The target was a DUF4325 domain-containing protein from Pseudomonadota.

Target sequence: MSVFNIGQQFSNDPQGRYYSDGKGSGEEFREKHLKAKLSELASGETLTIILDDDVDGYGSSFLTEGFAGMVKYGYMKADVLLSKIQFKYSDSDFAFYEKKVRQYISEAKFDSKKYEPTKPFGAA

Starting minibinder sequence: SLSGSEREELRAKVRPLEAAADALQREIQALVDAVAASESRPLDVIRRLDAERDRLFRAEYGLMRLRNL

This is the structural model for those sequences.
């Protein structure tokens, strides 16, 4: 069983697209956490992502770069990614974020962009 | 349950958000296409895309809340 609790294990304020946007960005989430968690799954296993534990909401850039970035950069095909993730939340408003994530994954074009790490905010 | 007057007031709030979301979706698609055609990471265009996507995202969230009344 694999679980990733965004609020407890990553950030209480997930926002921004790239490292250059600050802590809690989609790039950081994907590169430092999501890729590893997905690679650890056994055959047929899913990753359950808890969305609402001490997190008030999500930014669109975070969701796009974090989740759909898996597809865009060629790490995983959209249908495979959609089959491997599940979401958990008690606040029904968070269904909006799950819907947007699934939409962004479905719309992403597999391996359409080469990943190049961005500079942290304020780096020379 | 909502009265006829209350329903019309709600529609008056929903209608402009729907129009704004439609306009934003078209603008966002054009920016997405421009970024997808680029060989580099055009950060100024990506920042503009992020801002427009955030505006659409917030409008969609607001619509979800209003439609659930």
């Amino acid at each position: 069983m694999s679980v990733f609790n965004i609020g407890q294990q990553f950030s209480n304020d997930p926002q921004g697209r790239y490292y250059s946007d600050g802590k809690g960005s989609g790039e950081e989430f994907r590169e430092k956490h999501l890729k590893a968690k997905l690679s650890e799954l056994a055959s047929g296993e899913t990753l359950t992502i808890i969305l609402d534990d001490d997190v008030d909401g999500y930014g669109s850039s975070f969701l796009t770069e974090g989740f759909a970035g898996m597809v865009k950069y060629g790490y995983m095909k959209a249908d495979v990614l959609l089959s491997k993730i599940q979401f958990k939340y008690s606040d029904s408003d968070f269904a909006f974020y799950e819907k947007k994530v699934r939409q962004y994954i479905s719309e992403a074009k597999f391996d359409s962009k080469k990943y190049e790490p961005t500079k942290p905010f304020g780096a020379a | 349950s909502l009265s006829g007057s209350e329903r019309e007031e709600l529609r008056a709030k929903v209608r402009p958000l729907e129009a704004a979301a439609d306009a934003l979706q078209r603008e966002i698609q054009a920016l997405v296409d421009a970024v997808a055609a680029s060989e580099s990471r055009p950060l100024d265009v990506i920042r503009r895309l992020d801002a427009e996507r955030d505006r659409l995202f917030r409008a969609e969230y607001g619509l979800m809340r209003l439609r659930n009344l």

All structures and binding outcomes described here were computed, and none was checked by experiment.

## Design 1: positions 53 and 65

Mutating the starting binder's arginine 53 to tyrosine and arginine 65 to glutamine lowered its predicted affinity. Both positions lay in the binder's second helix, where Arg53 had sat near the like-charged target Arg17 and Arg65 had formed a salt bridge with target Asp93. The variant could not be placed reliably. Losing the salt bridge may have outweighed any relief from repulsion, and the starting sequence remained the baseline.

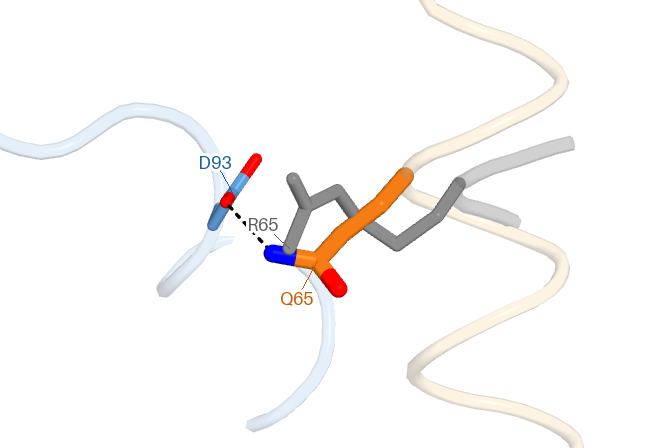
Arginine 65 to glutamine near target Asp93, with the old side chain in gray, the new one in orange and the target in blue. Dashes in these pictures mark polar contacts in a single prediction; the text counts only contacts that most of the models share.

## Design 2: positions 54 and 61

Aspartate 54 to glutamate with tyrosine 61 to phenylalanine, both in the second helix, was a predicted gain for binding. Asp54 had only grazed target Ser60, whereas the longer Glu54 hydrogen-bonded to its side chain and backbone. Phe61 gave up the tyrosine's hydrogen bond to target Asp93 but packed against Asp93, Phe96 and Tyr97. Binder Arg58 also gained a hydrogen bond to the backbone of target Tyr58. Glutamate's reach plausibly helped, although neither mutation was tested alone. Both entered the baseline.

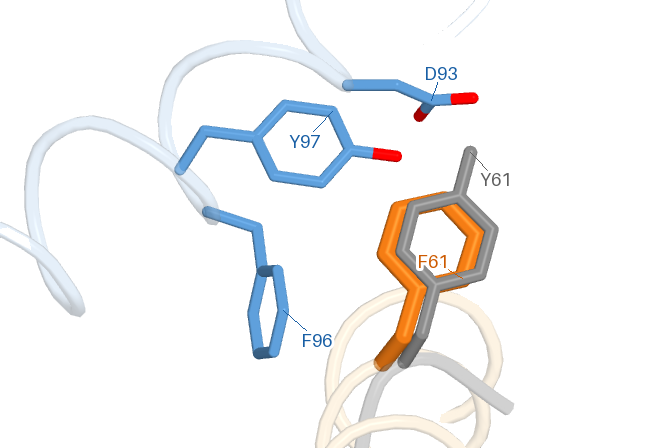
Tyrosine 61 to phenylalanine beside target Asp93, Phe96 and Tyr97.

## Design 3: positions 50 and 57

The predicted effect of aspartate 50 to phenylalanine and phenylalanine 57 to lysine was strongly negative. In the second helix, Asp50 had formed a salt bridge with target Arg17, while Phe57 had nestled among target Tyr58, Gly59, Ser60, Leu63, Phe96, Tyr97 and Lys100. No dependable complex emerged. Lysine probably suited this largely nonpolar site poorly, removing a ring and bringing positive charge near Lys100. Neither mutation was kept.

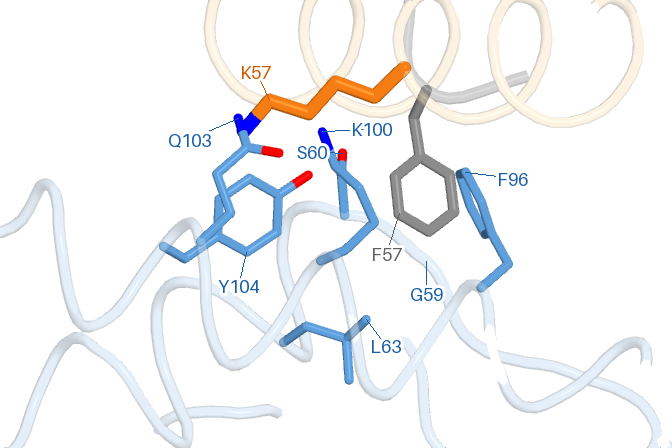
Phenylalanine 57 to lysine, overlaid on the earlier pose, near target Leu63, Phe96 and Lys100.

## Design 4: positions 61 and 64

When phenylalanine 61 to valine and methionine 64 to arginine were introduced, predicted binding weakened sharply. Both original residues had rested on target Asp93 and Phe96, with Phe61 also reaching Tyr97. The variant's position was uncertain, but a short valine and a charged arginine would likely cover this aromatic surface less well. The baseline stood.

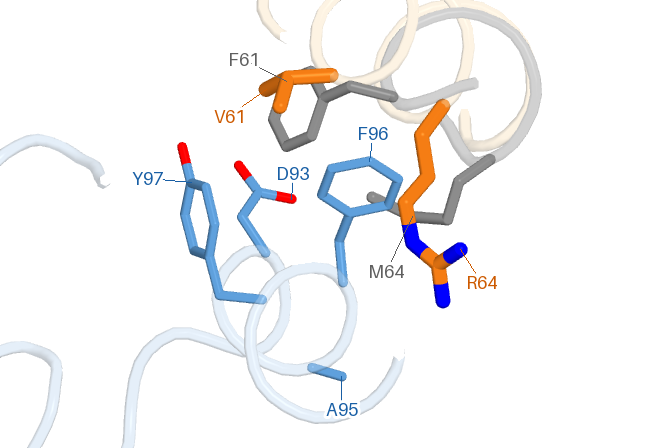
Methionine 64 to arginine and phenylalanine 61 to valine near target Asp93, Phe96 and Tyr97.

## Design 5: positions 54, 57, 60 and 65

With glutamate 54 to asparagine, phenylalanine 57 to serine, glutamate 60 to aspartate and arginine 65 to tyrosine, the binder's predicted affinity fell steeply. The mutations removed the Phe57 ring and the Arg65 charge facing target Asp93. They also shortened Glu54, which had bonded to target Ser60, and Glu60, which had packed on target Phe96 and paired with Lys100. No reliable binding arrangement was found, and the loss could not be assigned to one position. All were discarded.

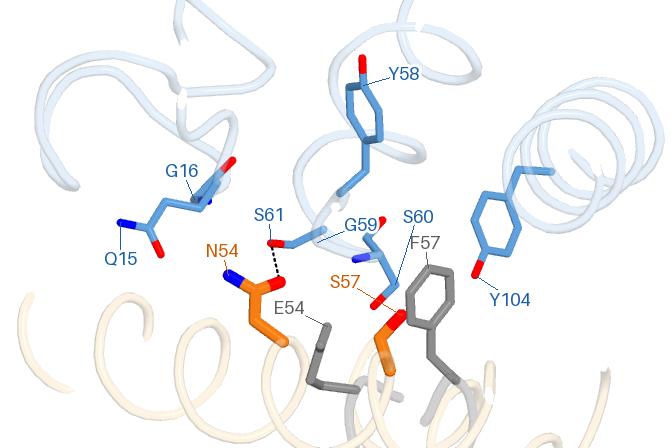
Phenylalanine 57 to serine and glutamate 54 to asparagine near target Gly59, Ser60 and Ser61.

## Design 6: positions 50 and 65

Aspartate 50 to leucine with arginine 65 to tyrosine was a large predicted loss for binding. The original residues had formed salt bridges with target Arg17 and Asp93, respectively, which neither uncharged replacement could reproduce. Giving up both at once may explain why the variant lacked a well-defined pose. The baseline was unchanged.

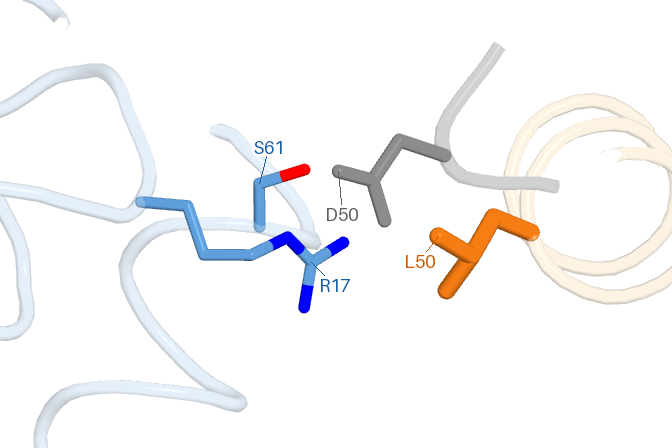
Aspartate 50 to leucine near target Arg17 and Ser61.

## Design 7: positions 16, 22, 40 and 50

The computed effect of proline 16 to valine, aspartate 22 to alanine, serine 40 to threonine and aspartate 50 to tryptophan was positive. Positions 16 and 22, in the first helix, and position 40, in the connecting loop, made no stable target contact before or after. Trp50 lost the salt bridge but packed against target Tyr18 as well as Arg17, so that bridge was dispensable here. The broad indole ring may have suited these flat side chains, while valine and alanine may have steadied the first helix. All four mutations were carried forward.

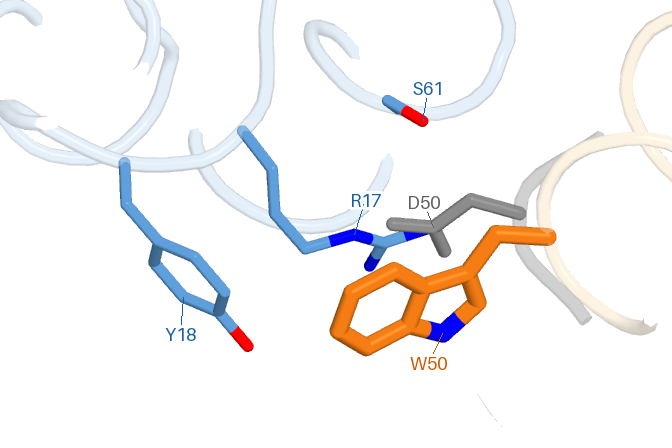
Aspartate 50 to tryptophan beside target Arg17 and Tyr18.

## Design 8: positions 41 and 54

When arginine 41 to glutamate and glutamate 54 to histidine were introduced, modelled binding became much weaker. Arg41, in the binder's loop, had lain near target Lys113, so reversing its charge should have eased repulsion. The variant nevertheless failed to dock convincingly. The likelier cause was that a neutral, bulkier histidine could not reproduce the hydrogen bonds from Glu54 to target Ser60. Both mutations were dropped.

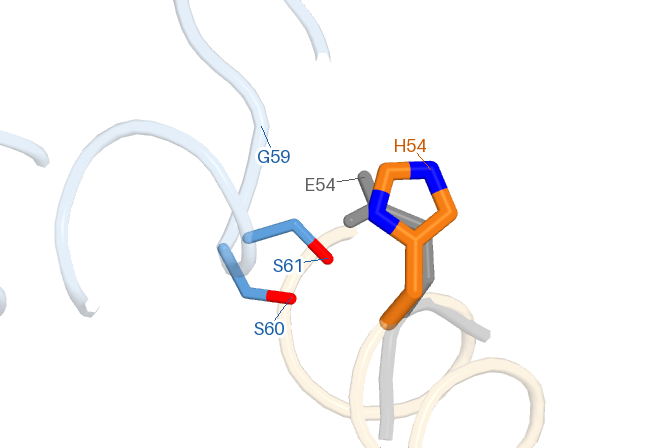
Glutamate 54 to histidine, overlaid on the earlier pose, near target Gly59, Ser60 and Ser61.

## Design 9: positions 53 and 57

Carrying arginine 53 to leucine and phenylalanine 57 to isoleucine, the binder had a far lower predicted affinity. Arg53 had only brushed target Ser60, whereas Phe57 had packed extensively around target Leu63, Phe96 and Tyr97. Isoleucine kept the hydrophobic character, yet the complex was poorly defined. This suggested that the site needed a flat ring, although Leu53 may have contributed. The baseline was retained.

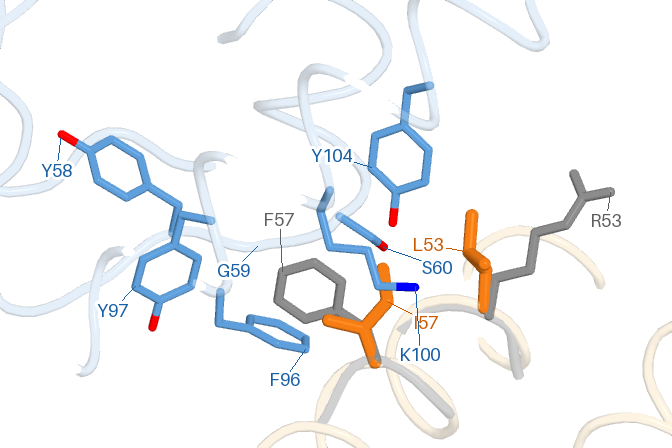
Phenylalanine 57 to isoleucine and arginine 53 to leucine, overlaid on the earlier pose, near target Ser60, Phe96, Tyr97 and Tyr104.

## Design 10: positions 54 and 60

Glutamate 54 to leucine with glutamate 60 to alanine was predicted to be a major loss for binding. Leucine's side chain could not hydrogen-bond to target Ser60, and alanine could not pair with target Lys100. Removing these polar anchors on either side of binder Phe57 probably explained the absence of a trustworthy pose. Neither mutation was adopted.

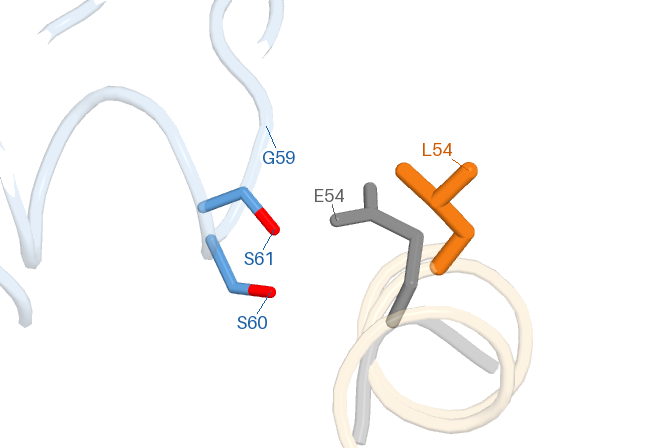
Glutamate 54 to leucine, overlaid on the earlier pose, near target Gly59, Ser60 and Ser61.

## Design 11: positions 57 and 60

The effect of phenylalanine 57 to tryptophan and glutamate 60 to leucine on predicted binding was markedly negative. Tryptophan preserved aromaticity but may have been too large for the space Phe57 had filled, and leucine forfeited the salt bridge to target Lys100. Either could have left the variant's placement unresolved. The baseline stayed in place.

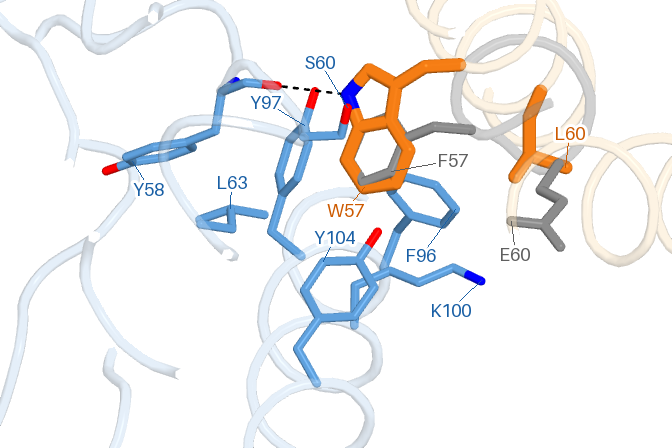
Phenylalanine 57 to tryptophan and glutamate 60 to leucine near target Leu63, Phe96, Tyr97 and Lys100.

## Design 12: positions 50, 54, 58 and 60

When tryptophan 50 to phenylalanine, glutamate 54 to arginine, arginine 58 to histidine and glutamate 60 to aspartate were introduced, predicted binding deteriorated greatly. No credible complex was obtained. Phe50 offered less surface to target Arg17 and Tyr18, and Arg54 reversed the charge facing target Ser60. The shorter His58 and Asp60 may have fallen short of the target's Tyr58 backbone and Lys100, respectively. These effects could not be separated, and none of the mutations was kept.

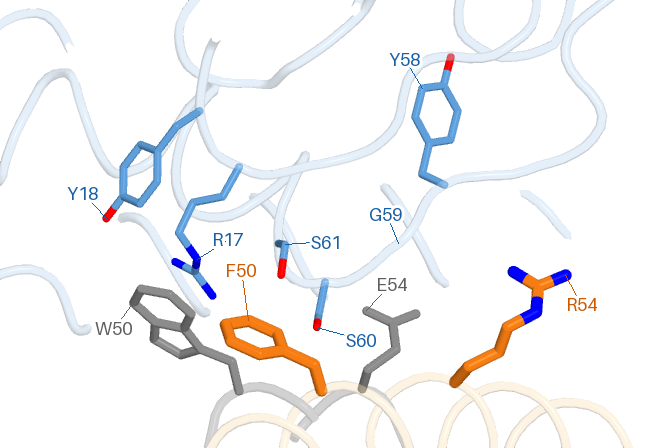
Glutamate 54 to arginine and tryptophan 50 to phenylalanine, overlaid on the earlier pose, near target Arg17, Tyr18 and Ser60.

## Design 13: positions 43 and 61

With leucine 43 to glutamate and phenylalanine 61 to tyrosine, the binder's predicted affinity rose substantially. Position 43, early in the second helix, had no lasting target contact in either form. The restored Tyr61 packed on target Asp93, Phe96 and Tyr97 as phenylalanine had, so contacts at the mutated sites did not explain the gain.

Elsewhere, binder Gln25 gained a hydrogen bond to target Lys100, and binder Arg47 formed a salt bridge with target Asp21. Binder Glu54 now also packed on target Gly59 and Ser60 and bonded to the Ser61 backbone. Binder Arg53 approached target Arg17, and Phe57 lost touch with target Tyr58. A small shift in the binder's seating may have been responsible. This design became the baseline.

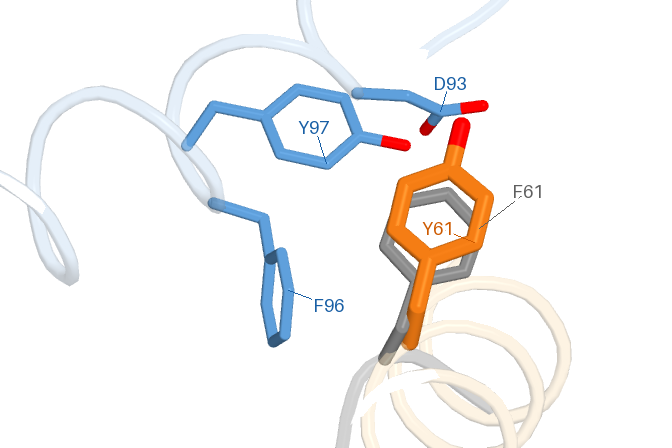
Phenylalanine 61 to tyrosine beside target Asp93, Phe96 and Tyr97.

## Design 14: positions 54, 57, 61 and 64

Combining glutamate 54 to asparagine, phenylalanine 57 to aspartate, tyrosine 61 to glutamine and methionine 64 to lysine was a severe loss for computed binding. Polar or charged groups replaced the binder's hydrophobic stripe over target Phe96, and a shorter, neutral residue faced target Ser60 and Ser61. The variant had no clear pose, probably because little nonpolar packing remained. It was set aside.

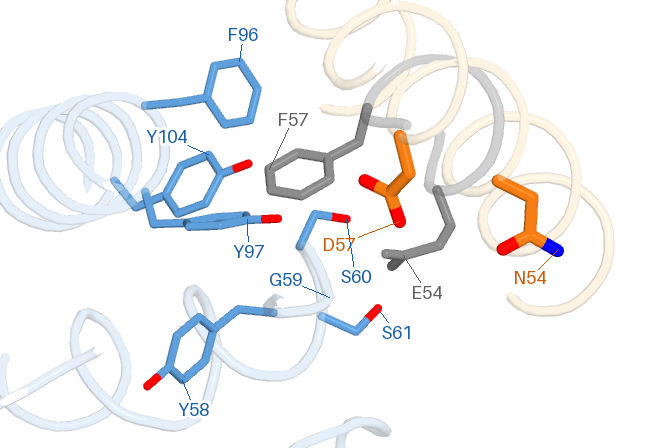
Phenylalanine 57 to aspartate and glutamate 54 to asparagine, overlaid on the earlier pose, near target Ser60, Ser61, Phe96 and Tyr97.

## Design 15: positions 57 and 60

The modelled effect of phenylalanine 57 to valine and glutamate 60 to tyrosine was strongly negative. Valine probably underfilled the site around target Leu63, Phe96 and Tyr97, while tyrosine removed the charge that had paired with target Lys100. The new ring at position 60 did not appear to compensate, and the binder's orientation was uncertain. The baseline was kept.

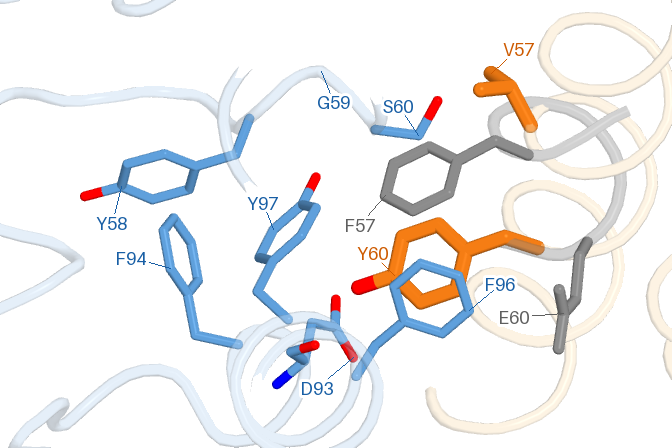
Phenylalanine 57 to valine and glutamate 60 to tyrosine, overlaid on the earlier pose, near target Ser60, Phe96 and Tyr97.

## Design 16: positions 61 and 65

When tyrosine 61 to phenylalanine and arginine 65 to methionine were introduced, predicted binding weakened considerably. Phe61 kept its contact with target Phe96 but lost Asp93 and Tyr97, and Met65 merely skimmed Asp93 where arginine had formed a salt bridge. The interactions of binder Gln25 and Arg47 also disappeared, and Arg53 no longer lay near target Arg17. Because Phe61 had been tolerated alongside Arg65, the missing charge was a plausible cause, although Tyr61 may also have supported the seating gained in design 13. Neither mutation was retained.

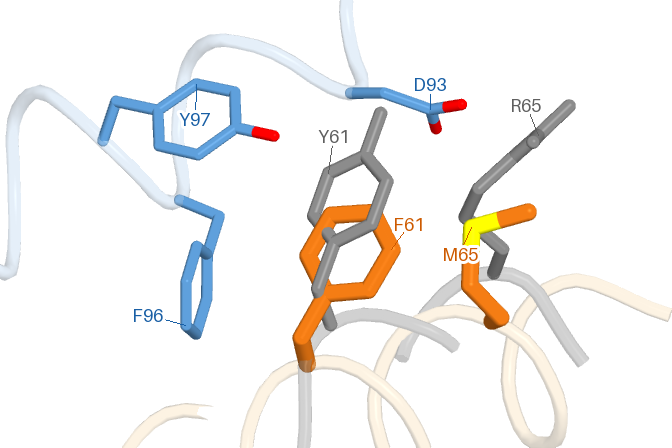
Tyrosine 61 to phenylalanine and arginine 65 to methionine near target Asp93, Phe96 and Tyr97.

## Design 17: positions 50 and 54

With tryptophan 50 to aspartate and glutamate 54 to aspartate, the binder's expected affinity dropped sharply. These mutations restored the starting residues, removing the ring that had covered target Arg17 and Tyr18 and shortening the side chain that had reached target Ser60 and Ser61. The variant could not be positioned with confidence. Since Asp54 kept the charge, this suggested that reach and surface area mattered, and the baseline was unchanged.

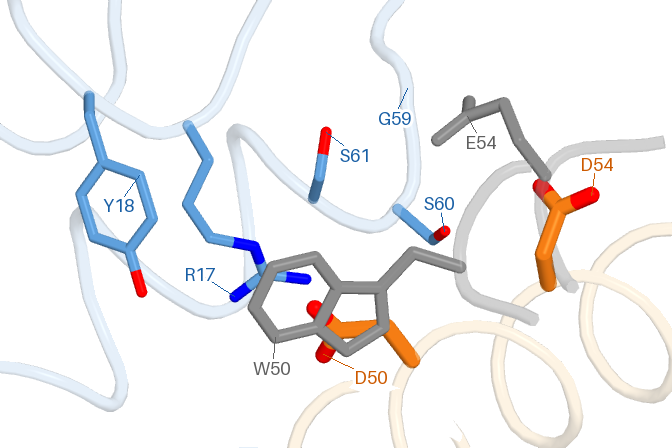
Glutamate 54 to aspartate and tryptophan 50 to aspartate near target Arg17, Tyr18, Ser60 and Ser61.

## Final design and interface requirements

Design 13 was the best overall, with a confidently modelled interface and far better predicted binding than the starting binder. It differed from the start by Val16, Ala22, Thr40, Glu43, Trp50 and Glu54.

Final sequence: SLSGSEREELRAKVRVLEAAAAALQREIQALVDAVAASETRPEDVIRRLWAERERLFRAEYGLMRLRNL

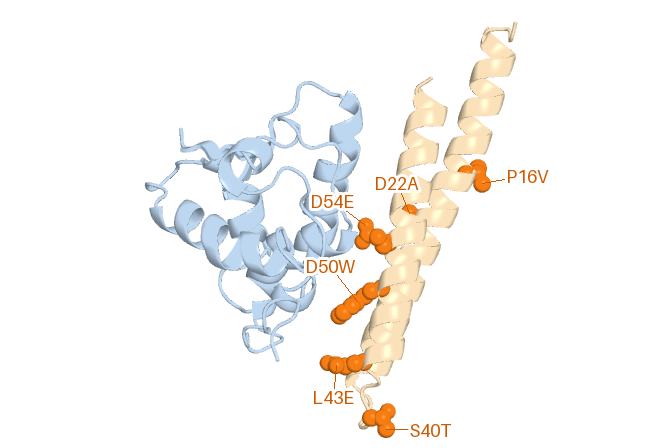
The final complex, with the target in pale blue, the binder in pale orange and side chains differing from the start as orange spheres.

The predictions favored a binder whose second helix laid a hydrophobic stripe across the target: phenylalanine at 57 against Leu63, Phe96 and Tyr97, an aromatic residue at 61 (tyrosine in the best design), and methionine at 64 over Phe96. They also favored tryptophan at 50 against target Arg17 and Tyr18. Around this packing, they favored glutamate at 54 to reach target Ser60 and Ser61, glutamate at 60 for Lys100, and arginine at 65 for Asp93. Binder Gln25 and Arg47 added polar contacts, and Arg53, despite lying near target Arg17, hydrogen-bonded to target Thr64 and Tyr104 in the final model.

Because mutations always came in groups, each preference remained an inference. The predictions consistently disfavored designs that replaced Phe57, whether with a smaller, larger or charged residue, put charge at position 64, shortened or replaced Glu54 or Glu60, or removed the positive charge at 65.